# Mutating a minibinder against a Vibrio aldolase

The target is 2,4-dihydroxyhept-2-ene-1,7-dioic acid aldolase from Vibrio.

Target sequence: MEKYTVIHSEHVSKYLVVLCRHFARKVEANWDDENGEVHFPMGKAYMRADGTTNTLTIRCTAEDEHKVNGVISIIDSHVNMFSRREALELSWQTT

Starting binder: MSEEGLSPEEREVRRFVKDMLKDAFRYVVKDPERYRRAGRIIKQNDWMREIGLEALREAEEEAQ

Modelled complex:
């Protein structure tokens, strides 16, 4: 099961790095300025920042919808924590 | 507690999600704009809503 969202911002690389660094305190995470991968116990989050389009794509994958929604909830809560000047409303789509 | 019918693994997943939501909500409980955003995040489904509300309440208690 996979769901994804696309965030539009000038700060997409910063958001990716801040999110991955934060999650790395608790779970395995690997990232650079353009790509990130976070391994939660119930699923994974995969992030790509594209500075040409000013987009951050976040893909959440897990065995079932229950688990993928758990990953989504974690991502949603943390994105709003770090977007100080932007009201980010995320819309998640099934792939 | 609406955990009846959940496997031990599913209960552990619920606990992990709650702990992570609480971690995020510690930043929002003193900011009305971010508080409204937290409410929107909790709307996954009924059982996720319960976990999210618990996490938010616990974060509020710790911030007193």
């Amino acid at each position: 099961m996979e769901k994804y969202t696309v965030i539009h911002s000038e700060h997409v690389s910063k958001y990716l790095v801040v999110l991955c660094r934060h999650f790395a305190r608790k779970v395995e995470a690997n990232w650079d300025d353009e790509n990130g991968e976070v391994h939660f116990p119930m699923g994974k989050a995969y992030m790509r920042a594209d500075g040409t389009t000013n987009t951050l794509t976040i893909r959440c994958t897990a065995e079932d919808e229950h688990k993928v929604n758990g990953v989504i909830s974690i991502i949603d809560s943390h994105v709003n924590m770090f977007s100080r000047r932007e009201a980010l409303e995320l819309s998640w789509q099934t792939t | 507690m609406s955990e009846e019918g959940l496997s031990p693994e599913e209960r552990e997943v619920r606990r992990f999600v709650k702990d992570m939501l609480k971690d995020a909500f510690r930043y929002v409980v003193k900011d009305p704009e971010r508080y409204r955003r937290a409410g929107r995040i909790i709307k996954q489904n009924d059982w996720m809503r319960e976990i999210g509300l618990e996490a938010l309440r616990e974060a509020e208690e710790e911030a007193q």

All structures and binding effects here come from computation rather than measurement.

## Variant 1: V13T and L21P

What do V13T and L21P do in the binder's first helix?

Result: The pair is computed to be strongly unfavorable and is dropped. V13 originally rests on target M42 and L21 on target S73, but the variant cannot be placed reliably. Proline lacks the backbone NH that a helix needs, making it the likelier cause, although neither mutation is tested alone.

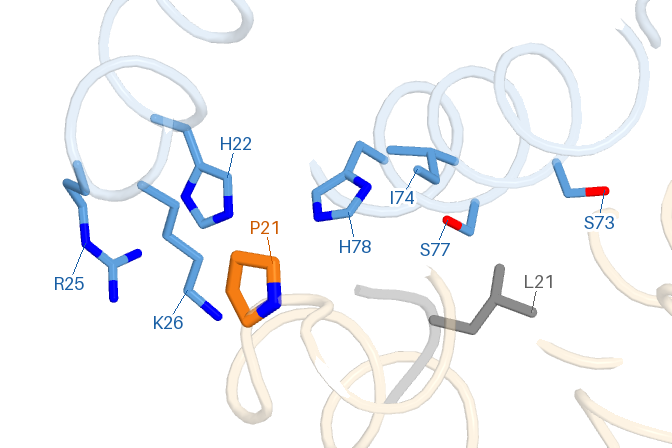
L21P laid onto the earlier pose near target S73, I74 and S77, with the old side chain gray, the new one orange and target residues blue. In every panel, a dashed line is a polar contact in that particular model; the text follows the consensus of the predictions, so the two can differ.

## Variant 2: R34H

How does R34H, in the second helix, fare?

Result: It is predicted to be harmless, but without a gain it is not kept. R34 hydrogen-bonds to the backbone of target M81 while lying near the like charge of target R84. Histidine gives up that bond and leans on R84, so reduced repulsion may offset the loss.

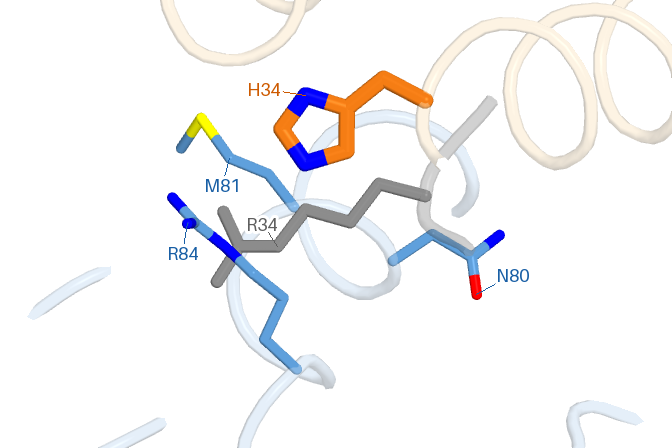
R34H beside target N80, M81 and R84.

## Variant 3: V17L

Does the longer side chain of V17L matter in the first helix?

Result: The variant is level with the running best by the score, and V17 stays. Contact moves from target G70 to I74, apparently exchanging one nonpolar contact for another of similar worth.

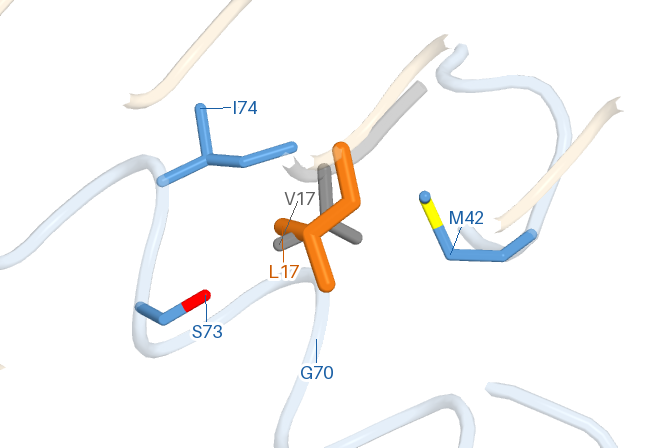
V17L among target M42, G70, S73 and I74.

## Variant 4: L21Q and I41H

What if L21Q and I41H make each helix more polar?

Result: The pair is computed to be neutral and is set aside. Binder position 21 moves from target S73 to S77, which binder F25 now meets too. Where I41 covers target D76, S77 and N80, histidine retains only D76. This polar patch seems to tolerate polar partners.

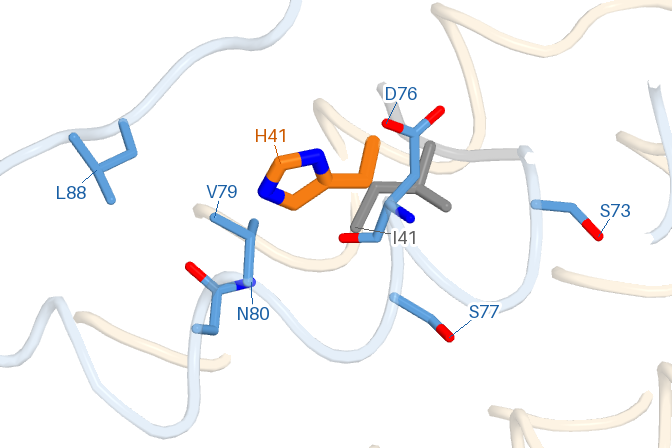
I41H facing target D76, S77 and N80.

## Variant 5: A24V

How does the first helix take the added bulk of A24V?

Result: Binding is about as likely as before, by the model, so A24 remains. Valine keeps alanine's contacts with target S77 and H78 and adds M81. Binder D31 gains a salt bridge to target R84, while binder D23 loses its hydrogen bond to target H22; such changes may cancel.

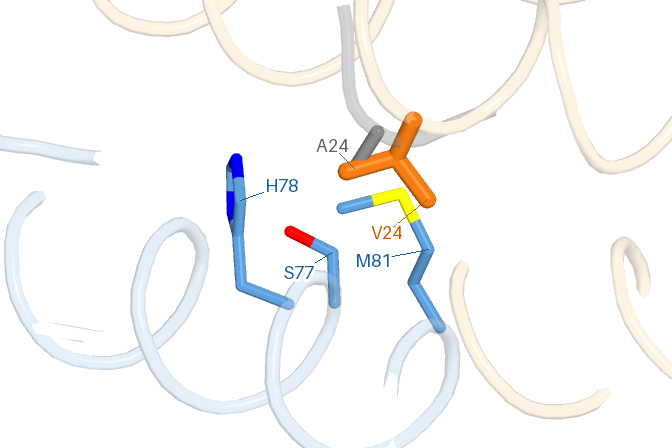
A24V against target S77, H78 and M81.

## Variant 6: I41V

What comes of trimming a second-helix side chain with I41V?

Result: The mutation is predicted to be harmless, and the start remains the running best. Valine still lies on target D76 and S77 but no longer reaches N80, while binder R34 gains packing against target M81. Isoleucine's extra carbon appears dispensable.

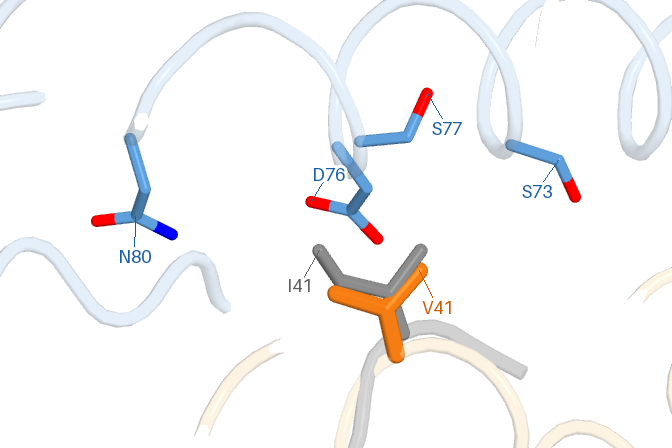
I41V near target S73, D76, S77 and N80.

## Variant 7: E9D and M48V

E9D shortens a side chain in the first helix, and M48V one in a loop. What follows?

Result: Together they are computed to be neutral, and neither is adopted. Aspartate preserves the salt bridge from binder position 9 to target K67. Valine only grazes target S73, on which M48 rests, suggesting that this contact contributes little.

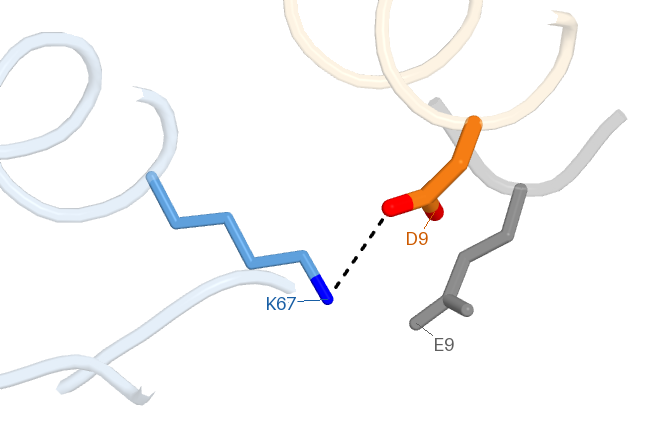
E9D next to target K67.

## Variant 8: V13F

What does an aromatic ring, introduced by V13F, do in the first helix?

Result: This variant is superior by the score and becomes the running best. Valine contacts only target M42, whereas phenylalanine also reaches H66, K67 and G70, plausibly covering unused surface. Binder E10 gains a hydrogen bond to target H66 as well.

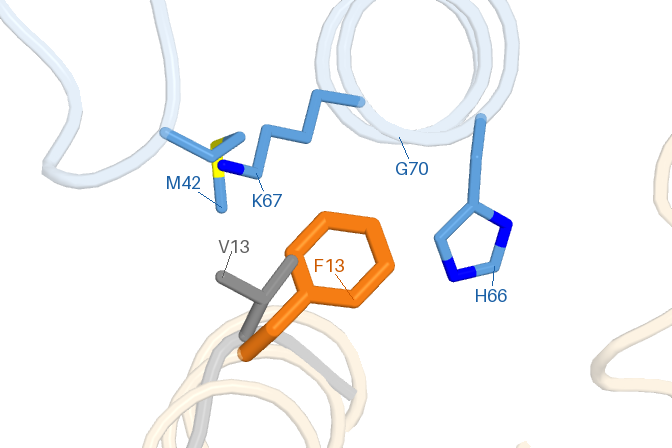
V13F amid target M42, H66, K67 and G70.

## Variant 9: V28A and N45L

How do V28A in the first helix and N45L in the loop fare together?

Result: They are predicted to be helpful and join V13F in the running best. Their own contacts do not explain why: binder position 28 merely brushes the target before and after, and L45 has less contact with target S73 than N45 does. The gain may be indirect, since binder Y27 and R34 now press on target F82 and M81 respectively, and binder R37 bonds to the backbone of target N80.

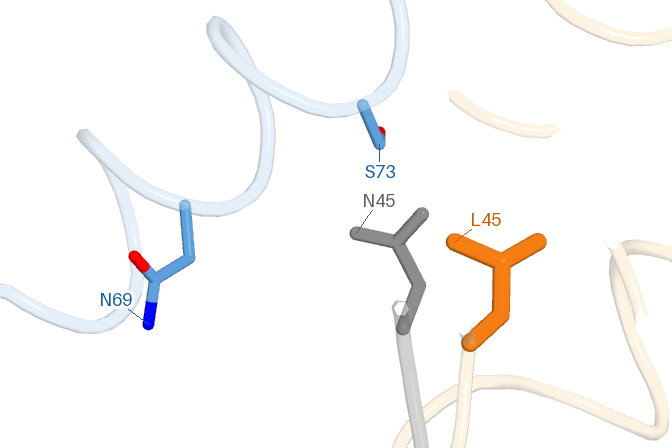
N45L near target N69 and S73.

## Variant 10: R37Q

What happens when R37Q puts a neutral amide in the second helix?

Result: The variant is far less likely to bind, by the model, and is discarded. R37 hydrogen-bonds to the backbone of target N80 and S83 and lies against A87. Glutamine only skims this region, probably lacking the reach and the spread of hydrogen-bond donors that arginine offers to backbone carbonyls.

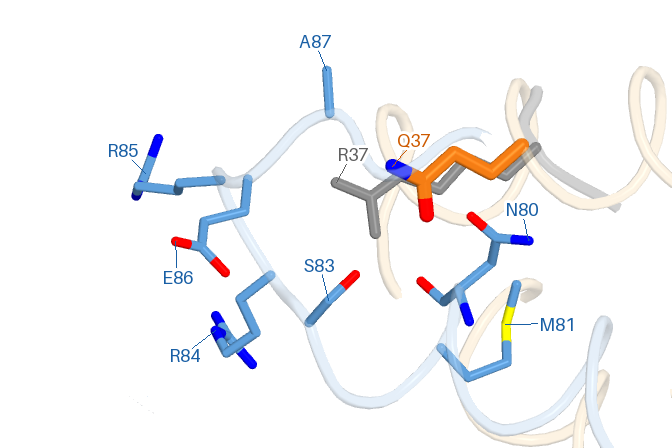
R37Q beside target N80, S83, E86 and A87.

## Variant 11: F25W

F25W enlarges a ring on the first helix. With what effect?

Result: It is computed to be highly unfavorable, so F25 stays. Phenylalanine hardly meets target M81, while tryptophan settles on target S77. Despite some added contacts, binder D23 loses its hydrogen bond to target H78 and binder Y27 leaves target F82. The larger ring may unseat more valuable neighbors.

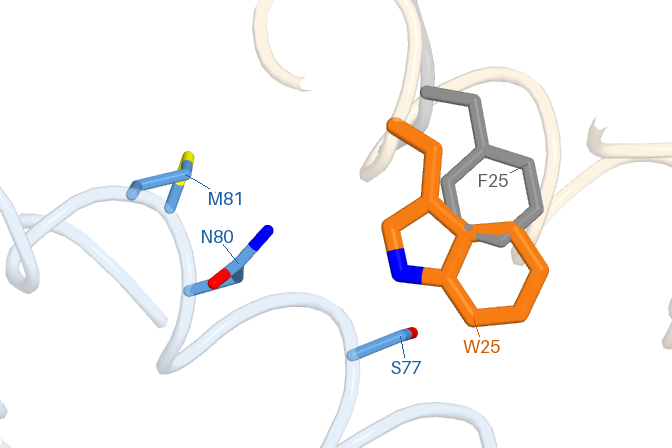
F25W by target S77, N80 and M81.

## Variant 12: D23Q

How does the design respond when D23Q removes a charge from the first helix?

Result: The mutation is predicted to be harmful and is not kept. D23 hydrogen-bonds to target H22 and H78 and lies against K26; glutamine simply rests on H78. The binder shifts, and its E9 loses the salt bridge to target K67. A short carboxylate seems to suit this histidine and lysine cluster.

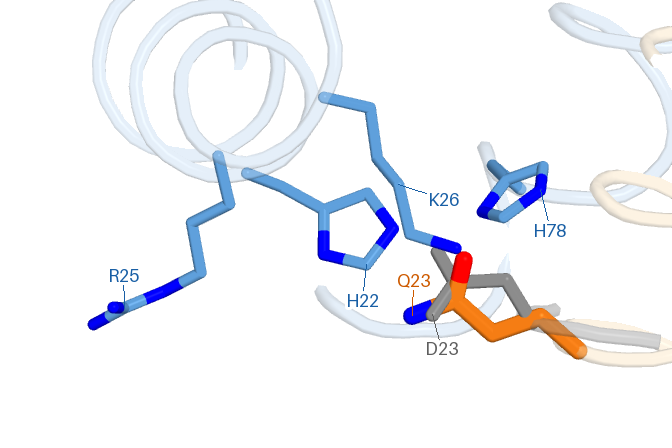
D23Q among target H22, R25, K26 and H78.

## Variant 13: E9K and E10D

What do E9K and E10D do near the start of the first helix?

Result: The pair is far inferior by the score and is dropped. Lysine loses E9's salt bridge to target K67 and finds no lasting partner. D10 pairs with K67 instead, giving up E10's hydrogen bond to target H66. Charge reversal near K67 is a plausible cause, but its effect is not isolated.

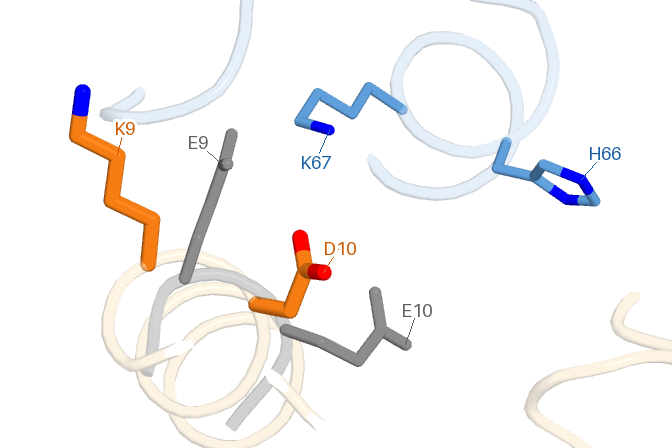
E9K and E10D near target H66 and K67.

## Variant 14: D46E and M48Y

What is the effect of the loop mutations D46E and M48Y?

Result: The variant is more likely to bind, by the model, and becomes the running best. Neither old residue holds a stable target contact, nor does E46. Y48, however, hydrogen-bonds to the backbone of target H66 and lies on N69 and G70, while binder E10 and F13 lose contact with H66. Tyrosine's ring and hydroxyl could explain the gain, though credit belongs to the pair.

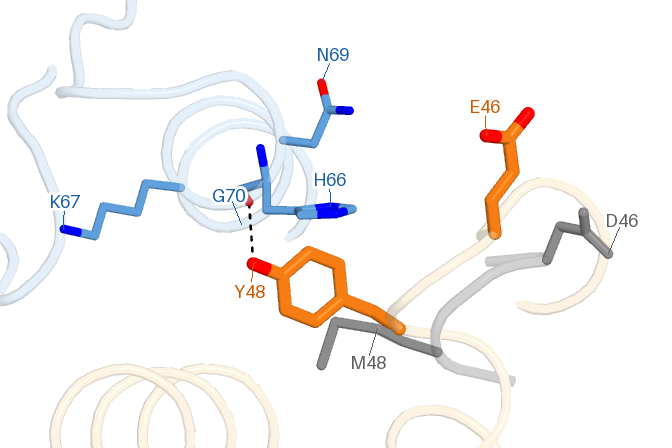
M48Y and D46E with target H66, K67, N69 and G70.

## Variant 15: Y27F

Y27F removes a hydroxyl from the first helix. Does it matter?

Result: It is predicted to be very harmful, and Y27 is retained. Tyrosine sits on target M81 and F82, phenylalanine on H22 and F82, and binder R37 loses its bond to the backbone of target E86. The hydroxyl shows no target hydrogen bond, so the contacts leave the size of this penalty unexplained.

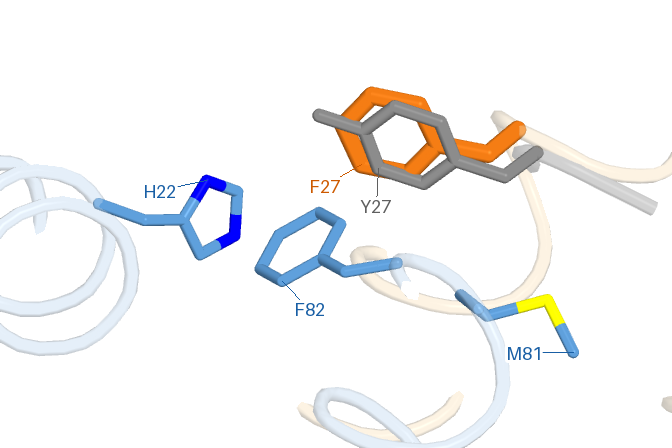
Y27F among target H22, M81 and F82.

## Variant 16: L21F and R37N

What if L21F in the first helix accompanies R37N in the second?

Result: The combination is computed to be strongly unfavorable and is rejected. In the running best, L21 contacts target S73, and R37 bonds to the backbone of target N80, S83, R85 and E86. The variant has no dependable placement. Losing arginine is a likely cause given R37Q, but L21F may contribute.

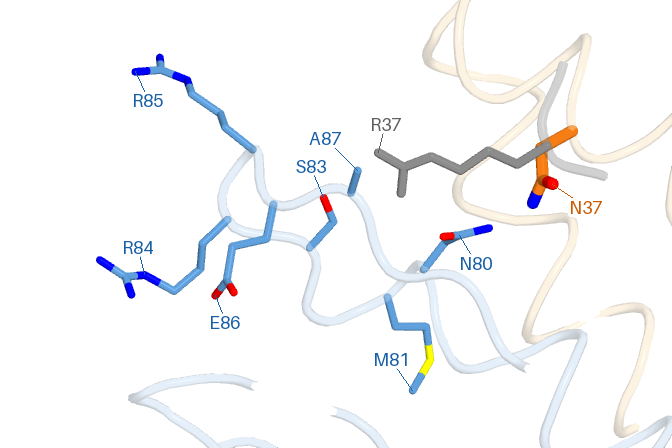
R37N with target N80, S83, R85 and E86.

## Variant 17: F13E

How does F13E, exchanging a first-helix ring for an acid, fare?

Result: It roughly ties the running best by the score and is not adopted. Glutamate keeps contact with target M42, adds P41 and turns packing against K67 into a salt bridge. The binder shifts, however, and its D23 loses bonds to target K26 and H78, perhaps cancelling the benefit.

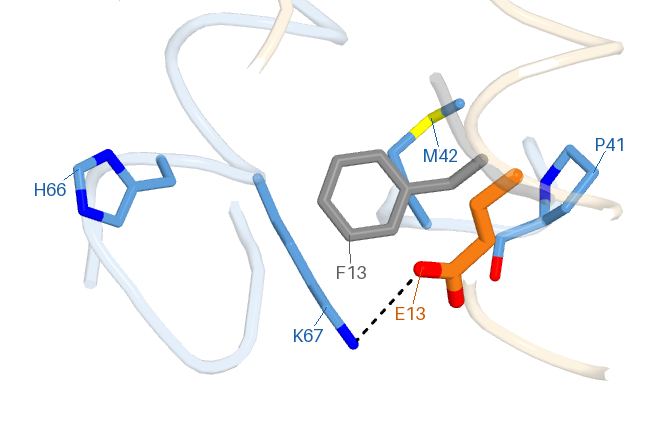
F13E beside target P41, M42, H66 and K67.

## Variant 18: F16L and R34M

What follows from F16L and R34M, one in each helix?

Result: Binding is less likely, by the model, and neither mutation is kept. Leucine retains F16's contacts with target V27, F40 and P41 but misses M42 and I74. Methionine loses R34's hold on target M81, and the binder shifts. An underfilled hydrophobic pocket, the lost backbone bond or both could be responsible.

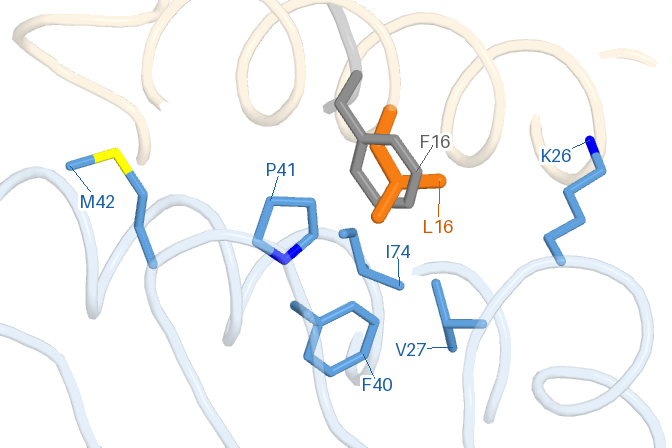
F16L amid target V27, F40, P41, M42 and I74.

## Variant 19: F13V

What happens when F13V restores the starting residue in the first helix?

Result: The reversal is computed to be favorable and is kept. Valine holds on to target M42 and gives up K67, which alone explains no gain. Context may be the answer: with binder Y48 now covering target H66 and G70, the ring that helped earlier may be redundant or crowded.

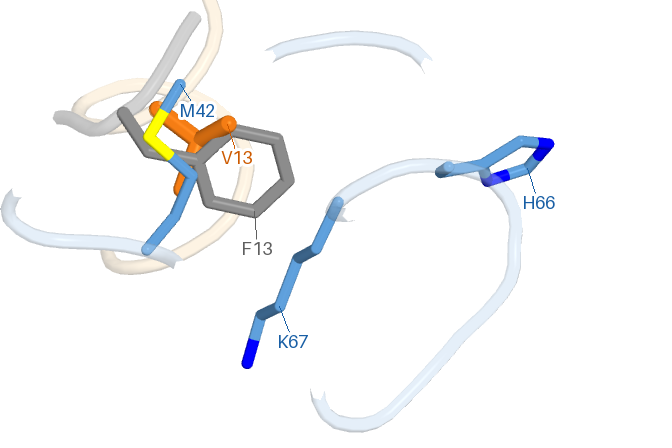
F13V near target M42, H66 and K67.

## The final design: V28A, N45L, D46E and M48Y

Variant 19 is the overall best, far superior to the start by the score, and its interface is predicted with confidence.

Final binder: MSEEGLSPEEREVRRFVKDMLKDAFRYAVKDPERYRRAGRIIKQLEWYREIGLEALREAEEEAQ

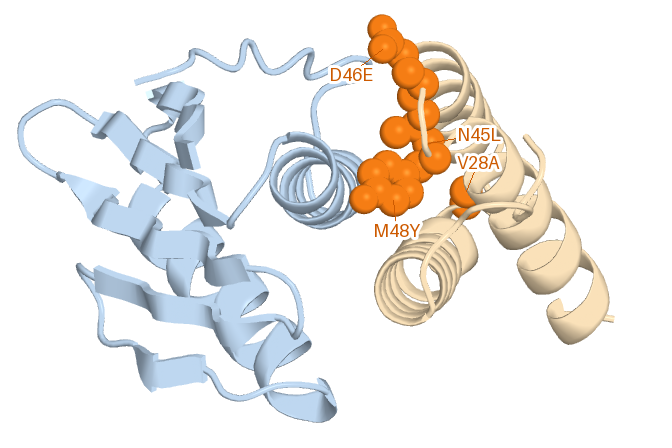
The final complex, with the target pale blue, the binder pale orange and the side chains changed from the start as orange spheres.

## What this target wants from a binder

On the binder's first helix, the predictions favor a hydrophobic center: F16 against target V27, F40, P41, M42 and I74, with M20, never varied, alongside. They also favor aspartate at 23 for target H22, K26 and H78, tyrosine at 27 over target M81 and F82, and probably an acid at 9 for target K67.

On the second helix, they favor arginine at 37, bonding to the target backbone around N80 to R85. In the loop, the preferred designs carry Y48 against target H66, N69 and G70, and in that setting valine suits binder position 13 better than phenylalanine. Binder positions 17, 24, 34 and 41 tolerate some change without predicted gain.

The predictions argue against replacing binder D23, Y27 or R37 and against enlarging F25. Paired mutations also caution against proline in the first helix, lysine at 9 and a smaller side chain at 16.